The target is a TrmB N-terminal domain-containing protein, from a family of transcription regulators. Its site is a mostly helical surface, with a leucine-rich patch next to a loop bearing an asparagine and an arginine.

Target sequence: MLTENAQATDRIDRLPTELDSAQSKLVYLTLEATGGATVTDLSDGLNMRKLSILSVLSSLSSAGLIERTGSAYVPAN

The starting design is an 80-residue minibinder: PSEYERLIRRYVEIARAYVEANAEELLARGVSPEEIIERVVSFLESLFYYDPARELGESVAEEAIERAVREARRVLARIA

A model of the two together, with the target as the first chain:
Amino acid sequence: MLTENAQATDRIDRLPTELDSAQSKLVYLTLEATGGATVTDLSDGLNMRKLSILSVLSSLSSAGLIERTGSAYVPAN
Amino acid sequence: PSEYERLIRRYVEIARAYVEANAEELLARGVSPEEIIERVVSFLESLFYYDPARELGESVAEEAIERAVREARRVLARIA
């Protein structure tokens, strides 16, 4: 259990089906690489529409994979 | 796996996800395959500026991006 902790790609392999989309993976992996980002940061970097980003962020947050901290979203621990 | 290998895998997976999420729309809008790859490179370079792993050195970034571009081109070839 502890040895599988902390790897973003390991977590992404276990995502629920509705979070297994390329957009969900892209957003999640970006947040893991940066340690957190705002919606504007993600919109600027990912070539995704802001509404799509908000939808993915909501789903990832509901699944407990990320959390909101002020204006930013960060990986949940 | 070493921290070096984990960084490379992460960037390869990001590049794959970027192409899978965006390529069909970009191609439909007339963005060339080569420009799509250029956008992947630019995005990965921006991530690396903020990644704690940048302390592993510039050659690590070059290898991670090279590997990621190879995967992005492979995925794009299946889509385009």
């Amino acid at each position: 259990m502890l040895t599988e902790n902390a790897q973003a790609t390991d977590r992404i392999d276990r995502l629920p089906t509705e979070l297994d989309s390329a957009q969900s993976k892209l957003v999640y992996l970006t947040l893991e690489a940066t340690g957190g980002a705002t919606v504007t940061d993600l919109s600027d970097g990912l070539n995704m529409r802001k509404l799509s980003i908000l939808s993915v962020l909501s789903s990832l947050s509901s699944a407990g994979l990320i959390e909101r901290t002020g204006s930013a979203y960060v990986p949940a621990n | 796996p070493s921290e070096y290998e984990r960084l490379i895998r992460r960037y390869v997976e990001i590049a794959r996800a970027y192409v899978e999420a965006n390529a069909e729309e970009l191609l439909a809008r007339g963005v060339s395959p080569e420009e799509i790859i250029e956008r992947v490179v630019s995005f990965l370079e921006s991530l690396f500026y903020y990644d704690p792993a940048r302390e592993l050195g510039e050659s690590v970034a070059e290898e991670a991006i090279e590997r990621a571009v190879r995967e992005a081109r492979r995925v794009l070839a299946r889509i385009a």

All structures and binding effects here come from computation, and none has been measured.

At the start, the binder's first helix lays I14, A17, Y18 and A21 along the target helix that carries A22, L26 and L29. The binder's N22, E25 and L26 meet the target loop around N47 and R49, while F43, on the binder's second helix, rests against target T30, G45 and L46. Every mutation below is in the binder.

What do R6->P, I14->N and A21->L do to the starting design?

Result: They are predicted to be very damaging. No reliable bound arrangement emerges, so the new contacts are unknown. Before, I14 lay against target L29, and A21 against target A22 and Q23. A polar group facing leucine, crowding at position 21 and a proline in the first helix are all possible causes.

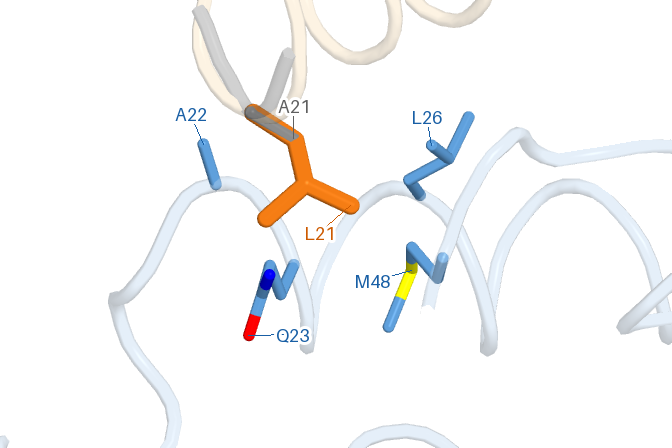
A21->L, laid onto the earlier pose near target A22, Q23, L26 and M48, with the old side chain gray, the new one orange and target residues blue. In every panel, a dashed line is a polar contact in that particular model; the text goes by what most predictions agree on, which may be fewer bonds.

How does the design with E13->T and F43->N fare?

Result: It is far inferior by the score, and cannot be placed on the target with confidence. E13 had touched target T9, while F43 covered target T30, G45 and L46. A small polar amide is probably a poor substitute for that ring, though the two mutations are not tested separately.

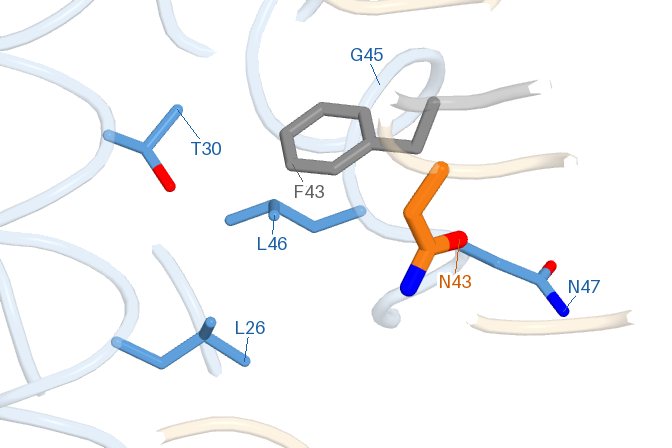
F43->N beside target L26, T30, G45, L46 and N47.

What happens with A17->I, L26->N and F43->V?

Result: Binding is predicted to weaken greatly. I17 adds target A22 to alanine's contacts, but N26 lets go of target N47, and V43 reaches only target L46. Binder I14 also leaves target L29, and binder N22 loses its hydrogen bonds. Those losses seem to outweigh the added packing.

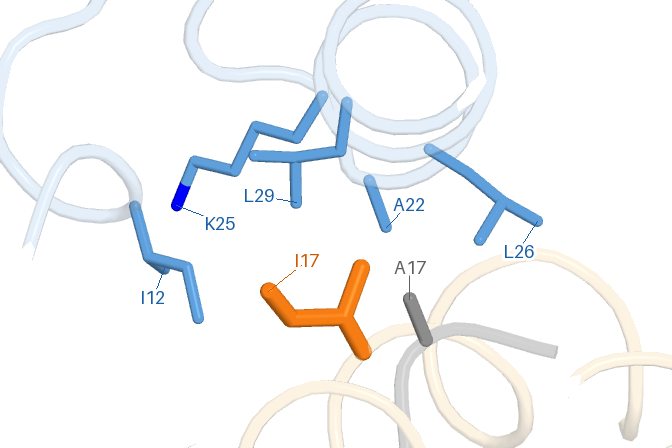
A17->I among target I12, A22, K25, L26 and L29.

Where do E13->Q, L26->V and D51->H leave the binder?

Result: The design is inferior by the score. Position 13 trades target T9 for L29, and loop position 51 still only grazes target A33. The shorter V26 no longer reaches target N47, and binder N22 loses that partner too, which suggests a looser hold on the target loop.

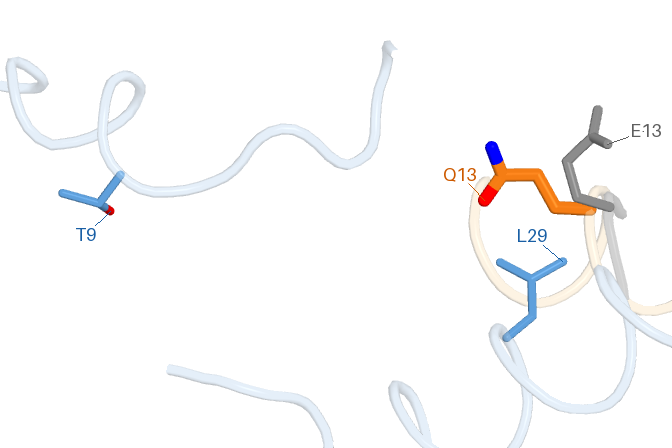
E13->Q with target T9 and L29.

What is the effect of R6->L with I14->P?

Result: The pair is predicted to be severely damaging, and leaves no dependable pose. R6 had no lasting contact, whereas I14 sat against target L29. Proline lacks the backbone NH that a helix needs, so it may distort the main binding helix.

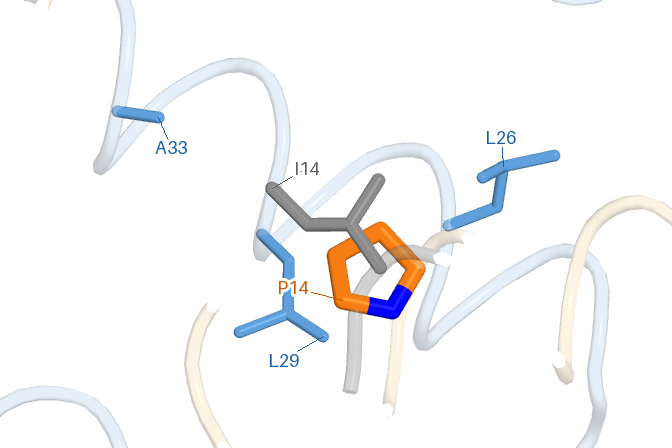
I14->P near target L26, L29 and A33.

How about L26->F, V40->A and E66->R?

Result: These are predicted to be tolerated, with no clear gain, so the start remains the running best. F26 leans on target N47 as leucine did, and positions 40 and 66 stay out of contact. Binder E25 gains a hydrogen bond to target N47 while binder N22 loses one to the target backbone, perhaps an even trade.

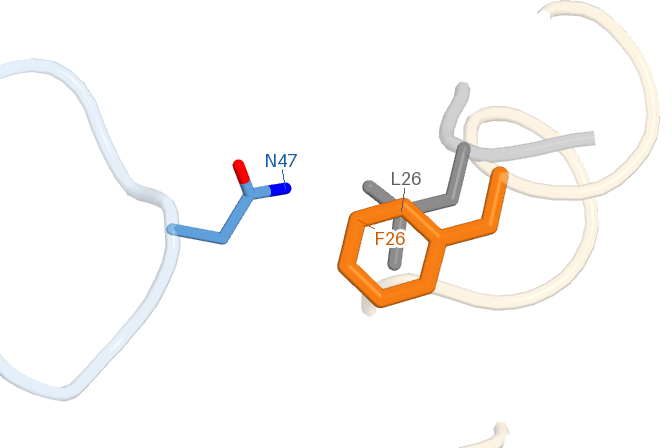
L26->F next to target N47.

What follows from L26->K and R39->G?

Result: Predicted binding weakens. K26 still meets target N47, but G39 gives up arginine's faint contact with it. That asparagine also switches its hydrogen bond from binder N22 to Y18, and binder A17 leaves target K25. Glycine may loosen the second helix, although the lysine could also be responsible.

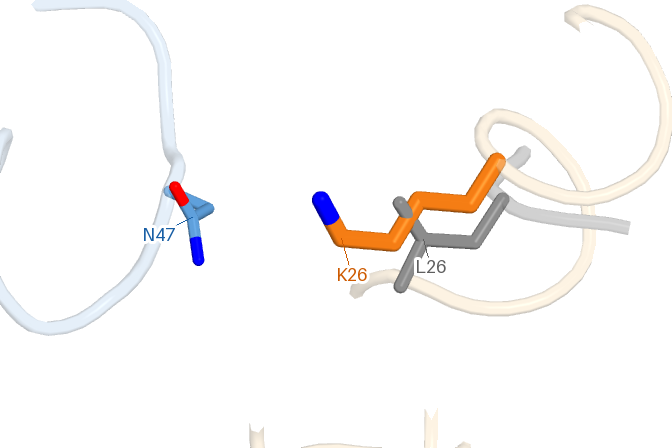
L26->K next to target N47.

How does the interface respond to R6->N, A21->W and L26->T?

Result: By the score, this design is far inferior. N6 picks up target A6, and W21 spreads across target Q23, L26 and M48, leaving target A22. Meanwhile, T26 and binder N22 both stop packing against target N47. The bulky indole may push its neighbours out of place even as it makes contacts of its own.

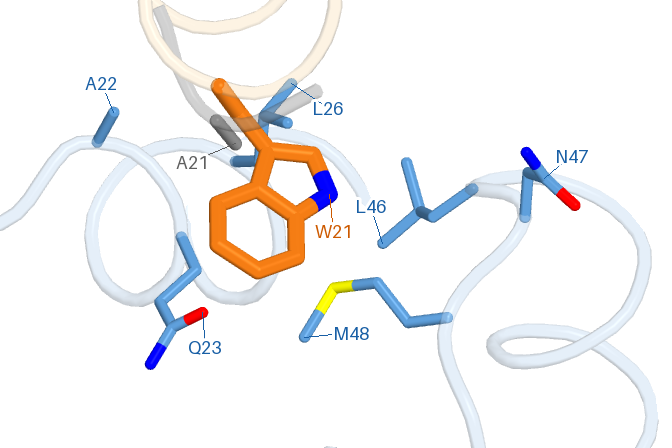
A21->W among target A22, Q23, L26, L46, N47 and M48.

What comes of pairing A17->L with L26->F?

Result: The pair is predicted to strengthen binding, and this design becomes the running best. L17 keeps alanine's contacts with target K25 and L26 and adds target A22. F26 stays on target N47, whose hydrogen bond passes from binder N22 to Y18.

Leucine plausibly fills space that alanine left open. Still, I17 reached the same residues and F26 appeared in a neutral design, each with other mutations, so neither position can take sole credit. The new arrangement also brings binder R29 close to target R49, two positive charges.

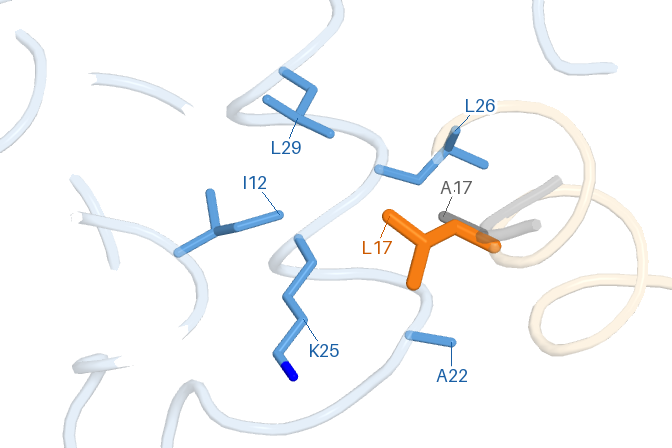
A17->L among target I12, A22, K25, L26 and L29.

On that background, what do R29->E, P52->R and A53->N do?

Result: They are predicted to be advantageous, and all three carry forward. E29 only brushes target R49, so any benefit there probably comes from ending the repulsion. Loop positions 52 and 53 make no persistent target contact before or after, though they could alter the loop's shape. Binder E13 now touches target L29.

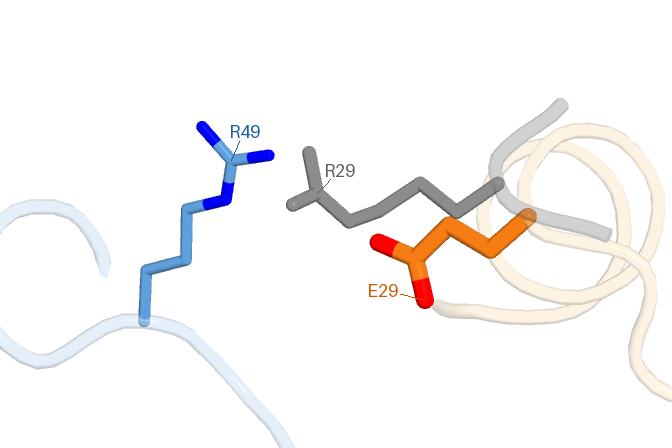
R29->E near target R49.

How do F26->M and A68->G compare with the running best?

Result: This design is inferior by the score. M26 only skims target N47, and binder Y18 loses both its hydrogen bond to that residue and its packing against target L26. The ring at 26 may help organize this corner, but a glycine in the fourth helix, outside the interface, could also cost stability.

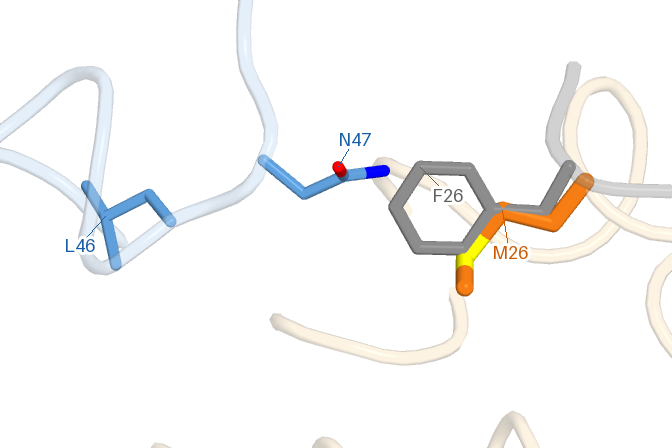
F26->M beside target L46 and N47.

What about V12->I, E13->L and E45->K?

Result: The score is essentially unchanged, and the mutations are not kept. L13 lies against target L29, as the glutamate already did, while positions 12 and 45 remain without a regular partner. A more hydrophobic residue at 13 brings no evident benefit in this combination.

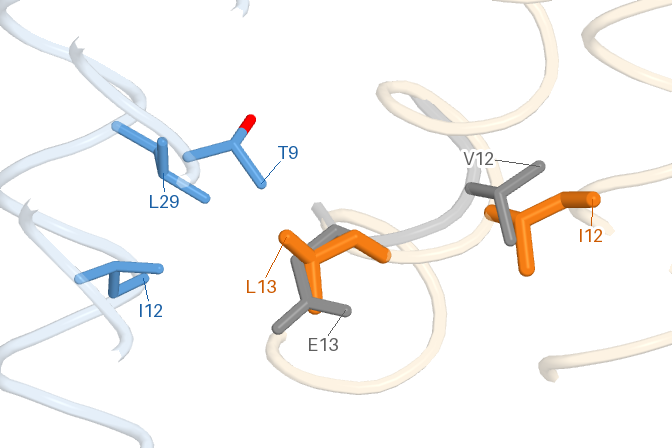
E13->L and V12->I with target T9, I12 and L29.

What changes with E25->L, F43->I and Y50->T?

Result: A large weakening of binding is predicted. L25 cannot form the salt bridge to target R49. I43 keeps only a glancing contact with target G45, and T50 largely withdraws from target T34, where tyrosine had rested. Binder Y18 also loses its hydrogen bond to target N47. Lost charge pairing and thinner packing probably both contribute.

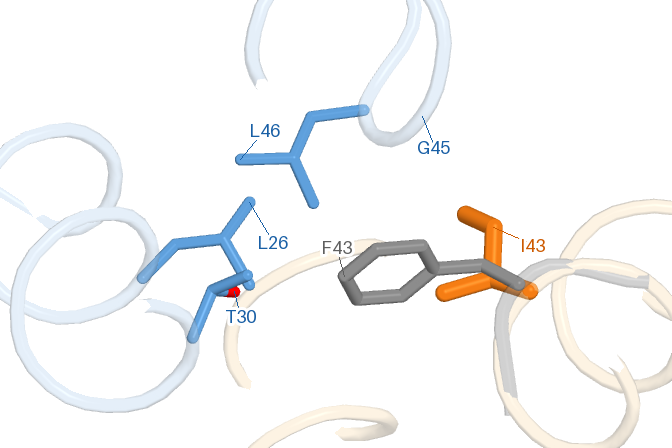
F43->I beside target L26, T30, G45 and L46.

How does a design with E20->W, A21->Y and Y50->K turn out?

Result: It is inferior to the running best by the score. Y21 hydrogen-bonds to target Q23 and reaches target M48, but both it and W20 are out of contact with target A22. K50 retains target T34. The binder shifts, breaking its E25 salt bridge and separating its Y18 from target L26 and N47, which again hints at limited room around position 21.

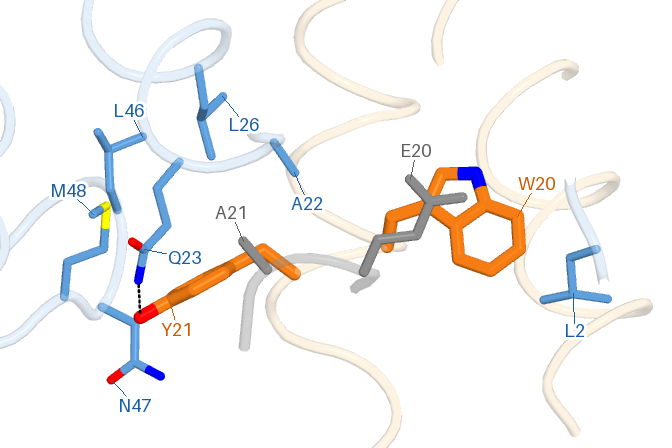
A21->Y and E20->W near target A22, Q23, L26, N47 and M48.

What do L7->F, E13->L and A15->G do together?

Result: The design is superior by the score and becomes the running best. L13 keeps the contact with target L29, and positions 7 and 15 still do not engage the target. The gains appear elsewhere: binder L47 meets target T30, binder D51 meets target A33, and binder R52 hydrogen-bonds to the backbone of target E32, while binder Y50 leaves target T34.

E13->L was already part of a neutral design, so the mutated residues' own contacts do not explain this outcome. A subtle repacking of the binder's helices is one possibility.

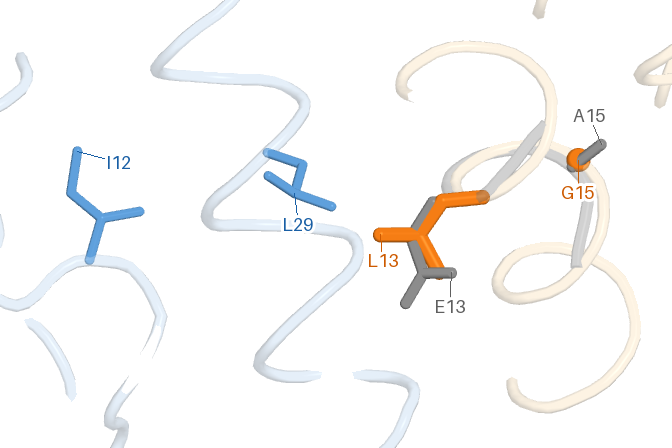
E13->L and A15->G with target I12 and L29.

What is the outcome of L13->F, Y18->F and A21->E?

Result: The combination is predicted to be highly damaging. F13 adds target L15, and E21 hydrogen-bonds to target Q23 while swapping target A22 for L26. But F18, lacking tyrosine's hydroxyl, loses the hydrogen bonds to target N47 and the L46 backbone, along with most of its packing. The salt bridge from binder E25 goes too. The hydroxyl may anchor the ring, though the larger residue at 21 could share the blame.

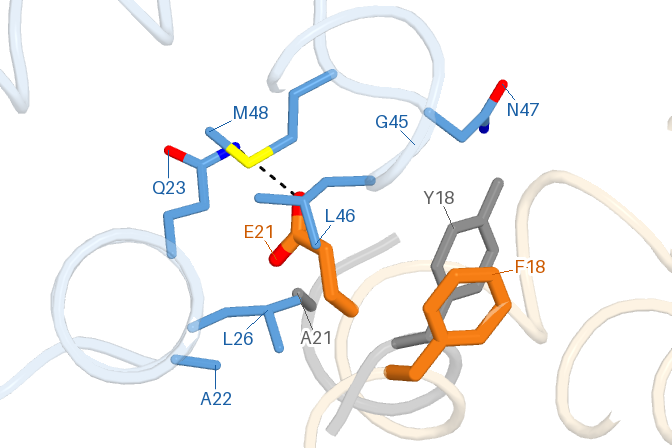
A21->E and Y18->F near target A22, Q23, L26, L46 and N47.

The best design overall carries L7->F, E13->L, A15->G, A17->L, L26->F, R29->E, P52->R and A53->N. It is far superior to the start by the score, and its interface is modelled with confidence.

Final sequence: PSEYERFIRRYVLIGRLYVEANAEEFLAEGVSPEEIIERVVSFLESLFYYDRNRELGESVAEEAIERAVREARRVLARIA

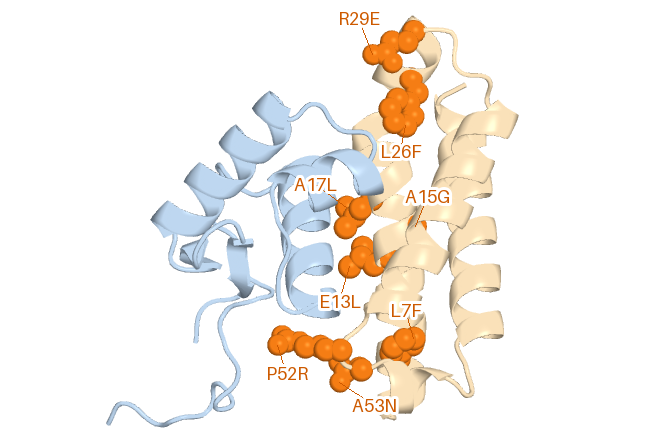
The final complex, with the target pale blue, the binder pale orange and side chains that differ from the start as orange spheres.

For this target, the predictions favor a hydrophobic stripe along the binder's first helix: L13 and I14 against target L29, and L17 against target A22, K25 and L26. Binder position 18 is best served by tyrosine, which packs against target L26 and L46 while hydrogen-bonding to target N47 and the L46 backbone. Position 21 appears to need a small residue, since every design that enlarges its alanine fares worse, albeit alongside other mutations.

At the target loop, the favored binder uses N22 to hydrogen-bond to the backbone of target L46, F26 to cover target N47, and E25 to pair with target R49, with no positive charge at position 29. Its second helix supplies an aromatic F43 over target T30, G45 and L46, and a hydrophobic L47 on target T30 and A33. In the binder's loop, D51 rests on target A33, and R52 forms a salt bridge with target E32 as well as backbone hydrogen bonds.

Because the mutations come in groups, the warnings are inferences. The predictions disfavor prolines within the first helix, a polar residue at 14, loss of the hydroxyl at 18, bulk at 21, loss of the acid at 25, short side chains at 26 and smaller substitutes for the ring at 43.